Q: A tryptophan lies among phenylalanines and leucines at this site on a beta-xylanase from Agaricomycetes fungi. How does a 63-residue minibinder meet it?

The target sequence is: MLSSIEIFNDDGTIRQDVFSETTGMDFIATAFRAARAADPNAKLYANDFNIEGPGVKATAYQNLIKTLQSQGVPIDGIGMQAHFIVGELPPNIQQNIQAFVNLGVEVAITELDVRMTLPSTPALLAQQQKDYQTVIQACANVPKCVGVTLWDFTDKFSWVPGTFAGQGAACPWDENLVQKPAFQGIVNGFS

The starting binder is: MTEDQKKMIEIFRQFQPDEDILEEAVKMPNEDLTFFKKDGKIAAELIATDDETGKRLKSKPFQ

Predicted complex (target, then binder):
């Protein structure tokens, strides 16, 4: 999987650090061509957050894929980071994954976690289990969704408390490396 | 070996990793578990980064 720049703002405009709008598209195309040349066997992905359900940013990535393909620029897949808040999954995740696959790319969920406002409660942990199951099922039901990677597997090393004050408990193992209900959600999602 | 490292080894062994990836995985805080479907069953892979070389190490798929 090629590590790539997060290309768009949430409103679907190109991020300022990708250059101007015109230069930004040429830069993106150049980067993908260079990556293919550097390692012909690597799968080339664009990877970003807030694209796991239908919306303006997801549409911008779909249009980017179409543009790159029309120009003969190699792109093999899209990575969906899947940093979610418990009980607040976007709707239609499976449909959105399928929409990308229909463009001729594969999809990976690359950085899944489901955070909550602390302290965790049995109700929040039960909802987290359901959320993990929903995300896993969405990928498992689409053959070209190639897998789901956790970011991290344990609350002990999670990025969440350092990034989102008062939030945490996002992972399938807790800070004591004890398995949480969320892991059964992962198992159930592949059933 | 720390108590946390012992617990992590126990968790990762259920994925049957090669021993060299297991040794690297317990040193790194950002090891990743990837889950996917293979032959109609759940499969998993453990991914670790060698802290001396920066090289990514991936276990054989576990089912």
């Amino acid at each position: 999987m090629l590590s790539s720049i997060e290309i768009f703002n949430d409103d679907g405009t190109i991020r300022q650090d990708v250059f101007s709008e015109t230069t930004g598209m040429d830069f993106i195309a150049t980067a993908f061509r260079a990556a293919r040349a550097a390692d012909p066997n690597a799968k080339l992905y664009a990877n970003d957050f807030n694209i796991e359900g239908p919306g303006v940013k997801a549409t911008a990535y779909q249009n980017l894929i179409k543009t790159l393909q029309s120009q003969g620029v190699p792109i093999d897949g899209i990575g969906m980071q899947a940093h979610f808040i418990v009980g607040e999954l976007p709707p239609n995740i499976q449909q959105n994954i399928q929409a990308f696959v229909n463009l001729g790319v594969e999809v990976a969920i690359t950085e899944l976690d489901v955070r909550m406002t602390l302290p965790s409660t049995p109700a929040l942990l039960a909802q987290q289990q359901k959320d993990y199951q929903t995300v896993i099922q969405a990928c498992a039901n689409v053959p070209k969704c190639v897998g789901v990677t956790l970011w991290d597997f344990t609350d002990k090393f999670s990025w969440v408390p350092g990034t989102f004050a008062g939030q945490g408990a996002a992972c399938p193992w807790d800070e004591n490396l004890v398995q949480k209900p969320a892991f059964q959600g992962i198992v159930n999602g592949f059933s | 070996m720390t108590e946390d490292q012992k617990k992590m080894i126990e968790i990762f062994r259920q994925f049957q990793p090669d021993e060299d990836i297991l040794e690297e995985a317990v040193k790194m805080p950002n090891e990743d578990l990837t889950f996917f479907k293979k032959d109609g069953k759940i499969a998993a892979e453990l991914i670790a980064t060698d802290d001396e070389t920066g090289k990514r190490l991936k276990s054989k798929p576990f089912q």

A: The binder's first helix rests against that tryptophan, Trp173, and the target's Phe153, Phe157 and Leu177. Its first strand forms backbone hydrogen bonds with the target's Val148 and Leu150, and side chains from its strands reach the target helix carrying Phe183, Ile186, Val187 and Phe190. All structures and binding effects here are computed, and none has been checked by experiment. Each step makes replacements in the binder and is compared with the template, the best design so far.

Q: The first step is Leu33Asn. This strand leucine lies against the target's Phe153 and Trp173, and its backbone bonds to Leu150. What happens?

A: The replacement is predicted to be damaging. Asn33 holds no lasting contact, the binder shifts, and the neighboring hydrogen bonds to the target's Thr149 and Val148 disappear. A polar amide probably suits this aromatic patch poorly.

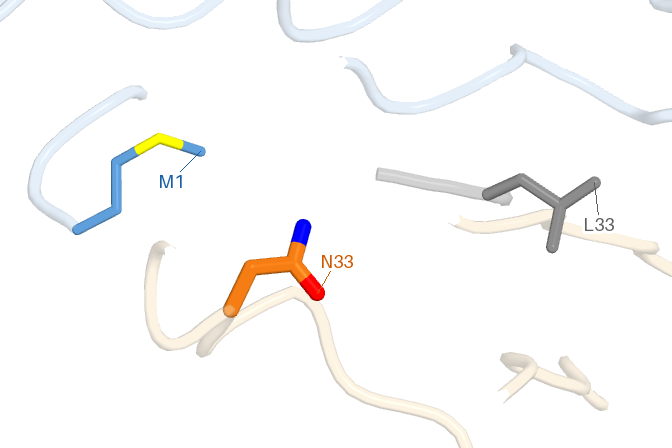
Leu33Asn, with the old binder laid onto the new pose near the target's Met1; the old side chain is gray, the new one orange and target residues blue. Here and below, any dashes link polar atoms that lie close in one sampled model; some don't hold up in repeat predictions, and the text doesn't count them.

Q: What about Ile11Pro with Lys37Arg? Ile11, in the first helix, touches the target's Phe153, Trp173 and Leu177, while Lys37 rests on Phe190.

A: Together they are predicted to be damaging. Pro11 loses Phe153, as does the binder's Met8, although Arg37 hydrogen-bonds to the backbone of the target's Phe190. Proline lacks the amide hydrogen a helix needs, making it the likelier cause, but the replacements are not separated.

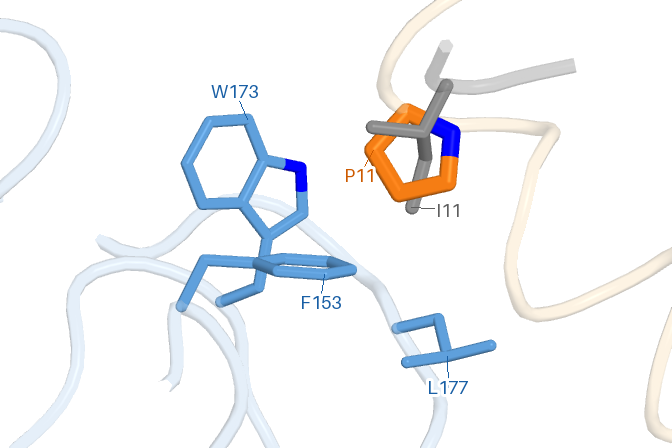
Ile11Pro beside the target's Phe153, Trp173 and Leu177.

Q: Glu31, on the first strand, only grazes the target's Asp152 and Phe153. How does Glu31Gln fare?

A: It is predicted to be strongly advantageous and becomes the template. Gln31 touches those residues just as lightly, while the binder's Phe15 now settles against the target's Phe183. Removing a negative charge near Asp152 may relieve repulsion.

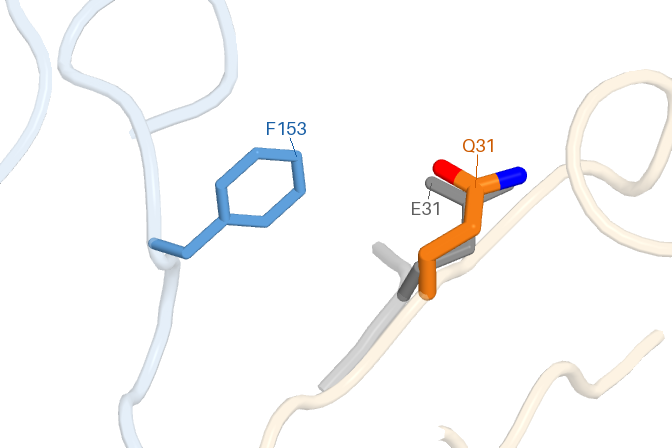
Glu31Gln beside the target's Phe153.

Q: Next come Gln14Phe and Phe36Leu. Gln14 brushes the target's Trp173 and Gln179, and Phe36 brushes Val146, Gly147 and Phe190.

A: This pair is predicted to be damaging. Phe14 only skims the target's Phe183, and Leu36 keeps the same faint contacts. The new ring apparently finds little to pack against, but the contacts do not show which replacement is responsible.

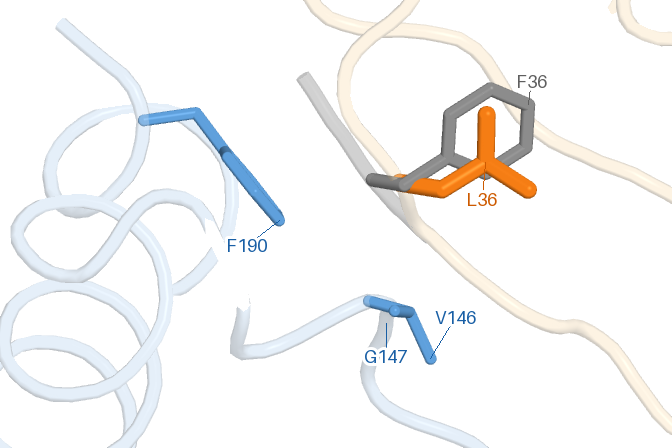
Phe36Leu near the target's Val146, Gly147 and Phe190.

Q: Glu23Lys reverses a charge in the second helix, where the glutamate has no stable contact with the target. Does it matter?

A: The reversal is predicted to be tolerated, with no clear change, so the template stays. Lys23 also remains clear of the target.

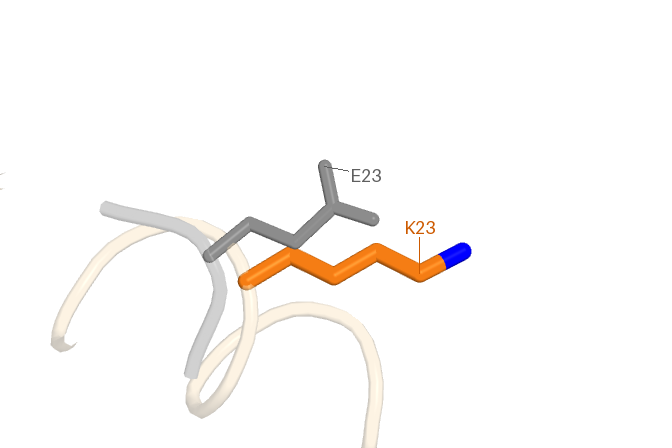
Glu23Lys, with no target residue close enough to draw.

Q: And Phe36Tyr, where the old ring lightly touches the target's Val146, Gly147 and Phe190?

A: Tyrosine is predicted to be tolerated, without displacing the template. It makes the same glancing contacts, so there seems to be room for a hydroxyl but little for it to do.

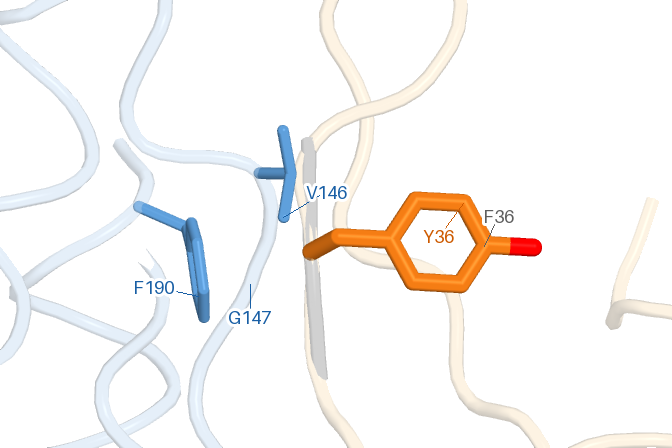
Phe36Tyr near the target's Val146, Gly147 and Phe190.

Q: Suppose Ile11Met and Phe36Met come together. Ile11 sits on the target's Phe153, Trp173 and Leu177, and Phe36 is at the fringe by Val146, Gly147 and Phe190.

A: The two methionines are predicted to be damaging. Met36 stays at the fringe, while Met11 loses the target's Leu177. The binder's Asp4 also leaves Leu177, and its Ile42 leaves Val187. A flexible chain may fill the space at position 11 less well than branched isoleucine, though Met36 could contribute.

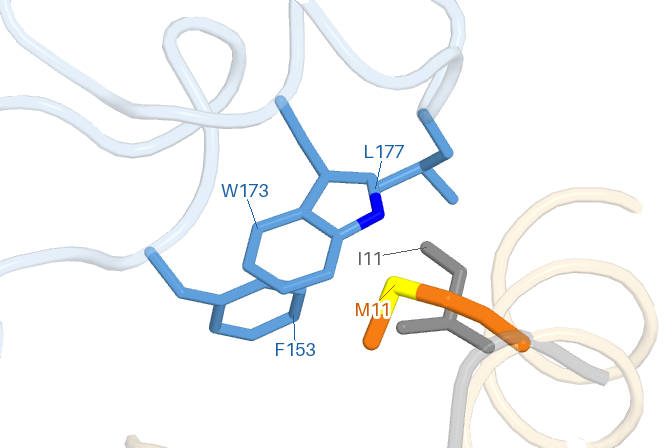
Ile11Met beside the target's Phe153, Trp173 and Leu177.

Q: Glu52 is in a loop with no regular partner on the target. What does Glu52Lys do?

A: Little changes: it is predicted to be tolerated and is not carried forward. Lys52 finds no partner either, which probably explains the indifference to charge.

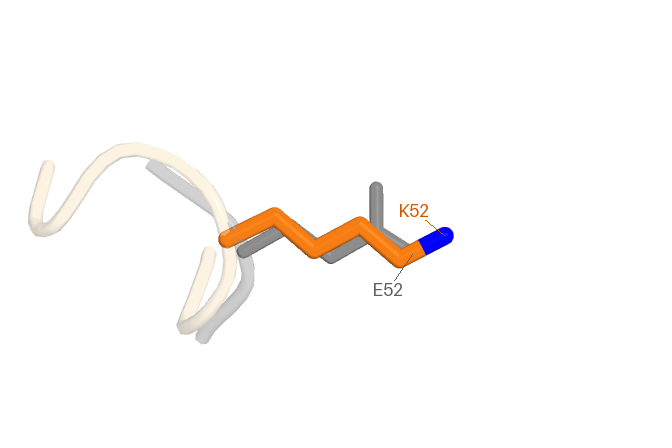
Glu52Lys, with no target residue nearby.

Q: Ile42, on the second strand, nestles against the target's Val187 and Phe190. What follows from Ile42Trp?

A: Tryptophan here is predicted to be damaging. It keeps Phe190 but trades Val187 for the target's Cys139, Val146 and Gly147, and the binder's Lys37 loses Phe190. The indole seems too large for the original space, and reaching more residues does not compensate.

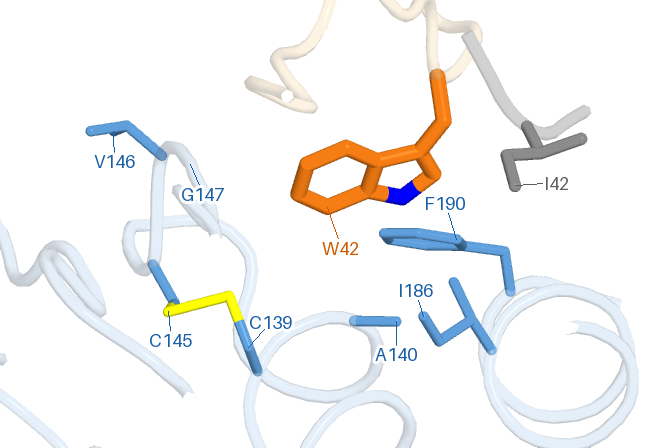
Ile42Trp among the target's Cys139, Val146, Gly147, Ile186 and Phe190.

Q: Now take Ile11Leu with Phe35Tyr. Ile11 meets the target's Phe153, Trp173 and Leu177. Phe35 bonds to Val148 through its backbone and sets its ring among Leu150, Phe183, Ile186 and Phe190.

A: Conservative as they look, they are predicted to be severely damaging. Leu11 loses Leu177, and Tyr35 loses Phe183 while keeping the backbone bond. The binder's Asp4 and Ile42 part from Leu177 and Val187, respectively. Burying a hydroxyl in a nonpolar pocket could be costly, as could moving the branch at position 11; their shares are unknown.

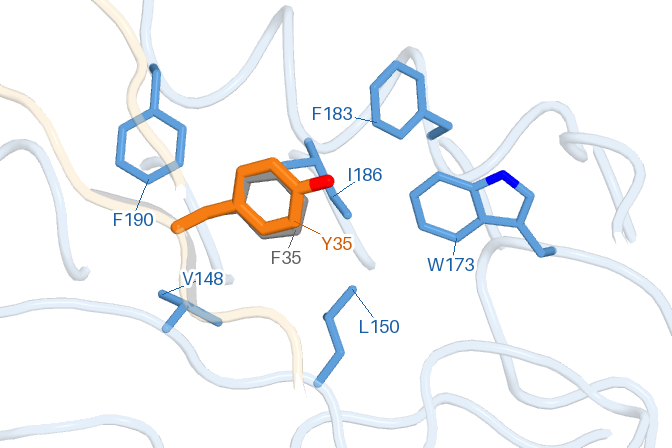
Phe35Tyr among the target's Val148, Leu150, Trp173, Phe183, Ile186 and Phe190.

Q: What of Phe35Trp alone, in that same pocket formed by the target's Leu150, Phe183, Ile186 and Phe190?

A: The replacement is predicted to be damaging. Trp35 retains the bond to Val148 but loses Phe183. The binder's Lys37 moves from Phe190 to the backbone of the target's Cys139 and Ala140, and Ile42 loses Val187. As with tyrosine, a larger, more polar ring may fit less well than phenylalanine.

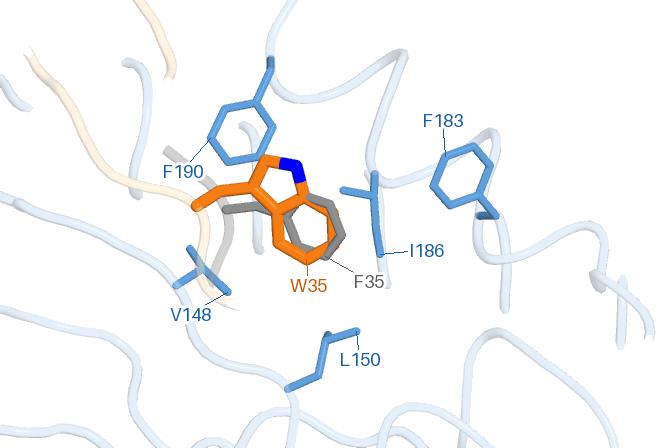
Phe35Trp among the target's Val148, Leu150, Phe183, Ile186 and Phe190.

Q: Leu33Ser returns to the leucine that covers the target's Phe153 and Trp173 and bonds to Leu150. What is the result?

A: Serine is predicted to be highly damaging. The backbone bond survives, but both aromatic contacts vanish. Taken with asparagine, this suggests that the position needs a nonpolar side chain and that strand pairing alone is insufficient.

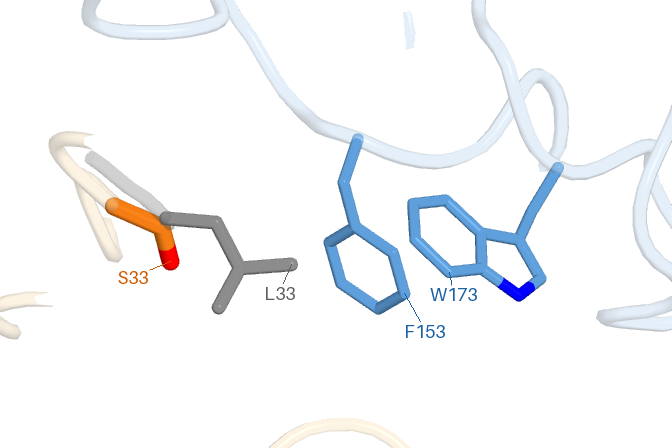
Leu33Ser beside the target's Phe153 and Trp173.

Q: Gln63 ends the binder and has no persistent contact with the target. How about Gln63Lys?

A: That is predicted to be tolerated, leaving the template as it is. Lys63 does not engage the target either, so its charge presumably has little influence.

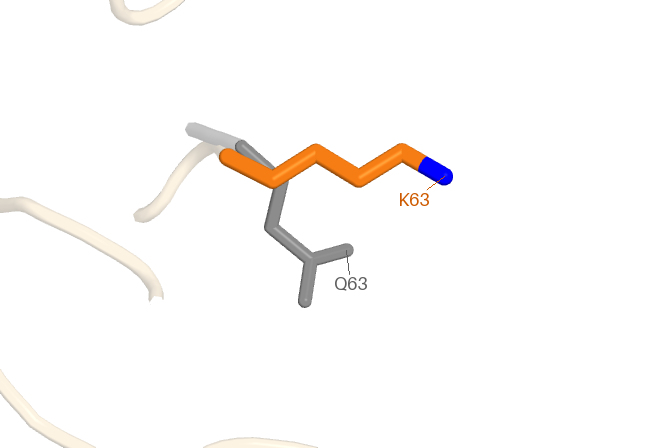
Gln63Lys, with no target residue in range.

Q: Met8, in the first helix, fits against the target's Phe153, Phe157 and Leu177. What comes of Met8Phe?

A: The ring is predicted to be very damaging. Phe8 keeps those partners and adds the target's Thr154, but the binder's Ile11 loses Phe153. A rigid ring may disturb packing that flexible methionine can adapt to.

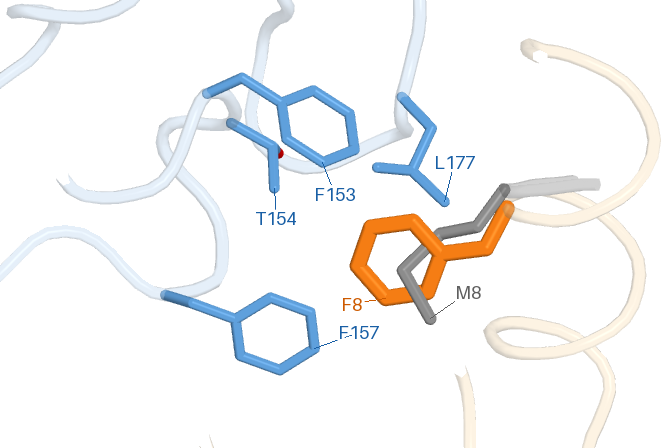
Met8Phe among the target's Phe153, Thr154, Phe157 and Leu177.

Q: Gln16 sits in a loop after the first helix, without a steady hold on the target. And Gln16Met?

A: Methionine is predicted to be advantageous, and this design is the new template. Met16 makes no steady contact either, and the binder's Leu33 even loses the target's Trp173. The contacts do not explain the gain.

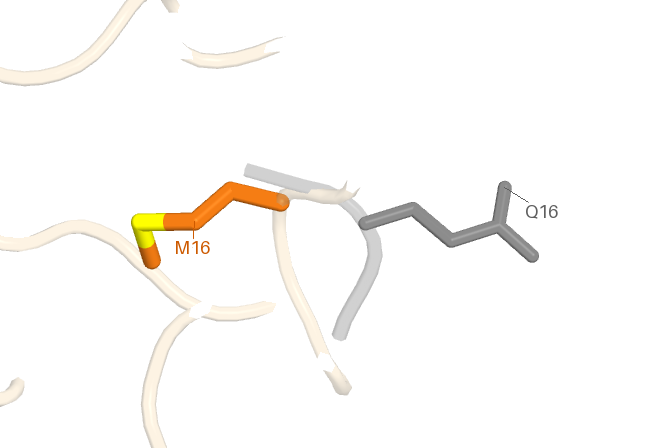
Gln16Met, with no target residue close by.

Q: Phe36Ile changes the ring that skims the target's Val146, Gly147 and Phe190. What is expected?

A: Isoleucine is predicted to be tolerated and is not adopted. Its own contacts remain faint. The binder's Leu33 regains Trp173 but loses Phe153, Phe35 loses Phe183, and Ile42 loses Val187. Those last losses also accompany the Phe35 replacements, so they may not by themselves explain the damage there.

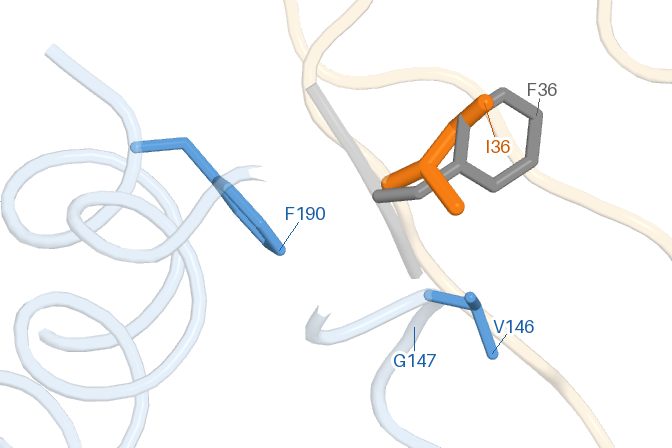
Phe36Ile near the target's Val146, Gly147 and Phe190.

Q: Lys60 is a loop residue that keeps no contact with the target. What does Lys60Asn bring?

A: No clear difference emerges; it is predicted to be tolerated, and the template holds. Asn60 likewise stays off the interface.

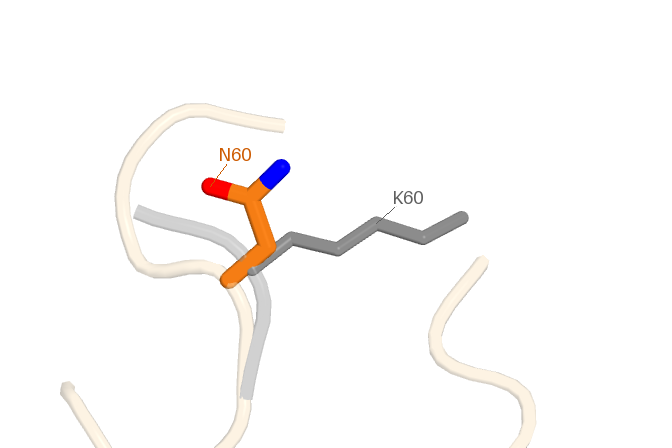
Lys60Asn, with no target residue near enough to show.

Q: Consider Glu23Lys with Arg56Lys, in the second helix and third strand. Neither old residue has a lasting contact with the target.

A: The combination is predicted to be advantageous and becomes the template. Neither lysine engages the target, and the binder's Phe15 loses a contact with Trp173, so the interface offers no explanation. Glu23Lys alone is neutral on an earlier template, but Arg56Lys is never tried alone, so the credit stays with the pair.

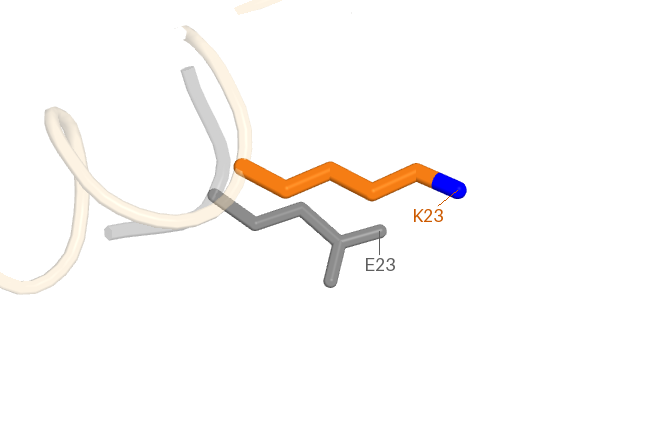
Glu23Lys, with no target residue within drawing distance.

Q: Which design is best overall?

A: It carries Gln16Met, Glu23Lys, Glu31Gln and Arg56Lys. It is predicted to be far better than the start, and its interface is modeled with confidence.

Its sequence is: MTEDQKKMIEIFRQFMPDEDILKEAVKMPNQDLTFFKKDGKIAAELIATDDETGKKLKSKPFQ

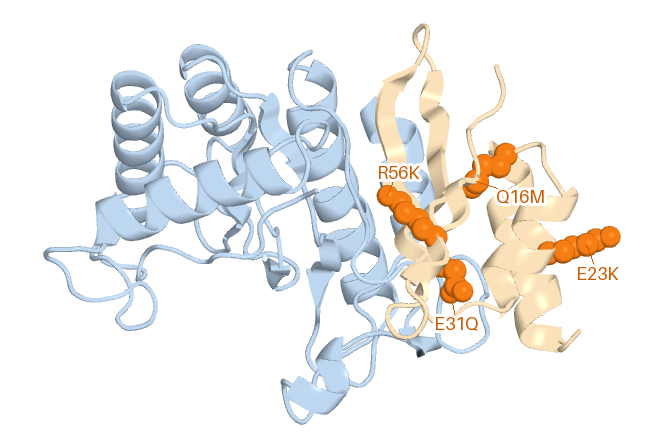
The final complex, with the target pale blue, the binder pale orange and side chains that differ from the start as orange spheres.

Q: What does this target want from a binder?

A: The predictions favor closely fitting nonpolar side chains beside a paired strand. On the binder's helix, that means flexible Met8 and probably branched Ile11 against the target's Phe153 and Leu177, with Phe12 on Phe153 and Phe15 on Phe183. On the strands, it means Leu33 over the target's Phe153 and Trp173, Phe35 in the pocket between Leu150 and Phe190, and compact Ile42 against Val187 and Phe190.

Polar contacts border this core. The binder's Asp4 forms a salt bridge with Lys156, Thr34 hydrogen-bonds to Thr149, and Lys7 and Lys37 bond to the backbone of Asn176 and Phe190, respectively, though none of these is probed alone. Neutral glutamine is favored over glutamate at position 31, near the target's Asp152, while position 36 accepts tyrosine or isoleucine. The predictions argue against small polar residues at 33, larger or more rigid side chains at 8, 35 and 42, and probably proline within the first helix.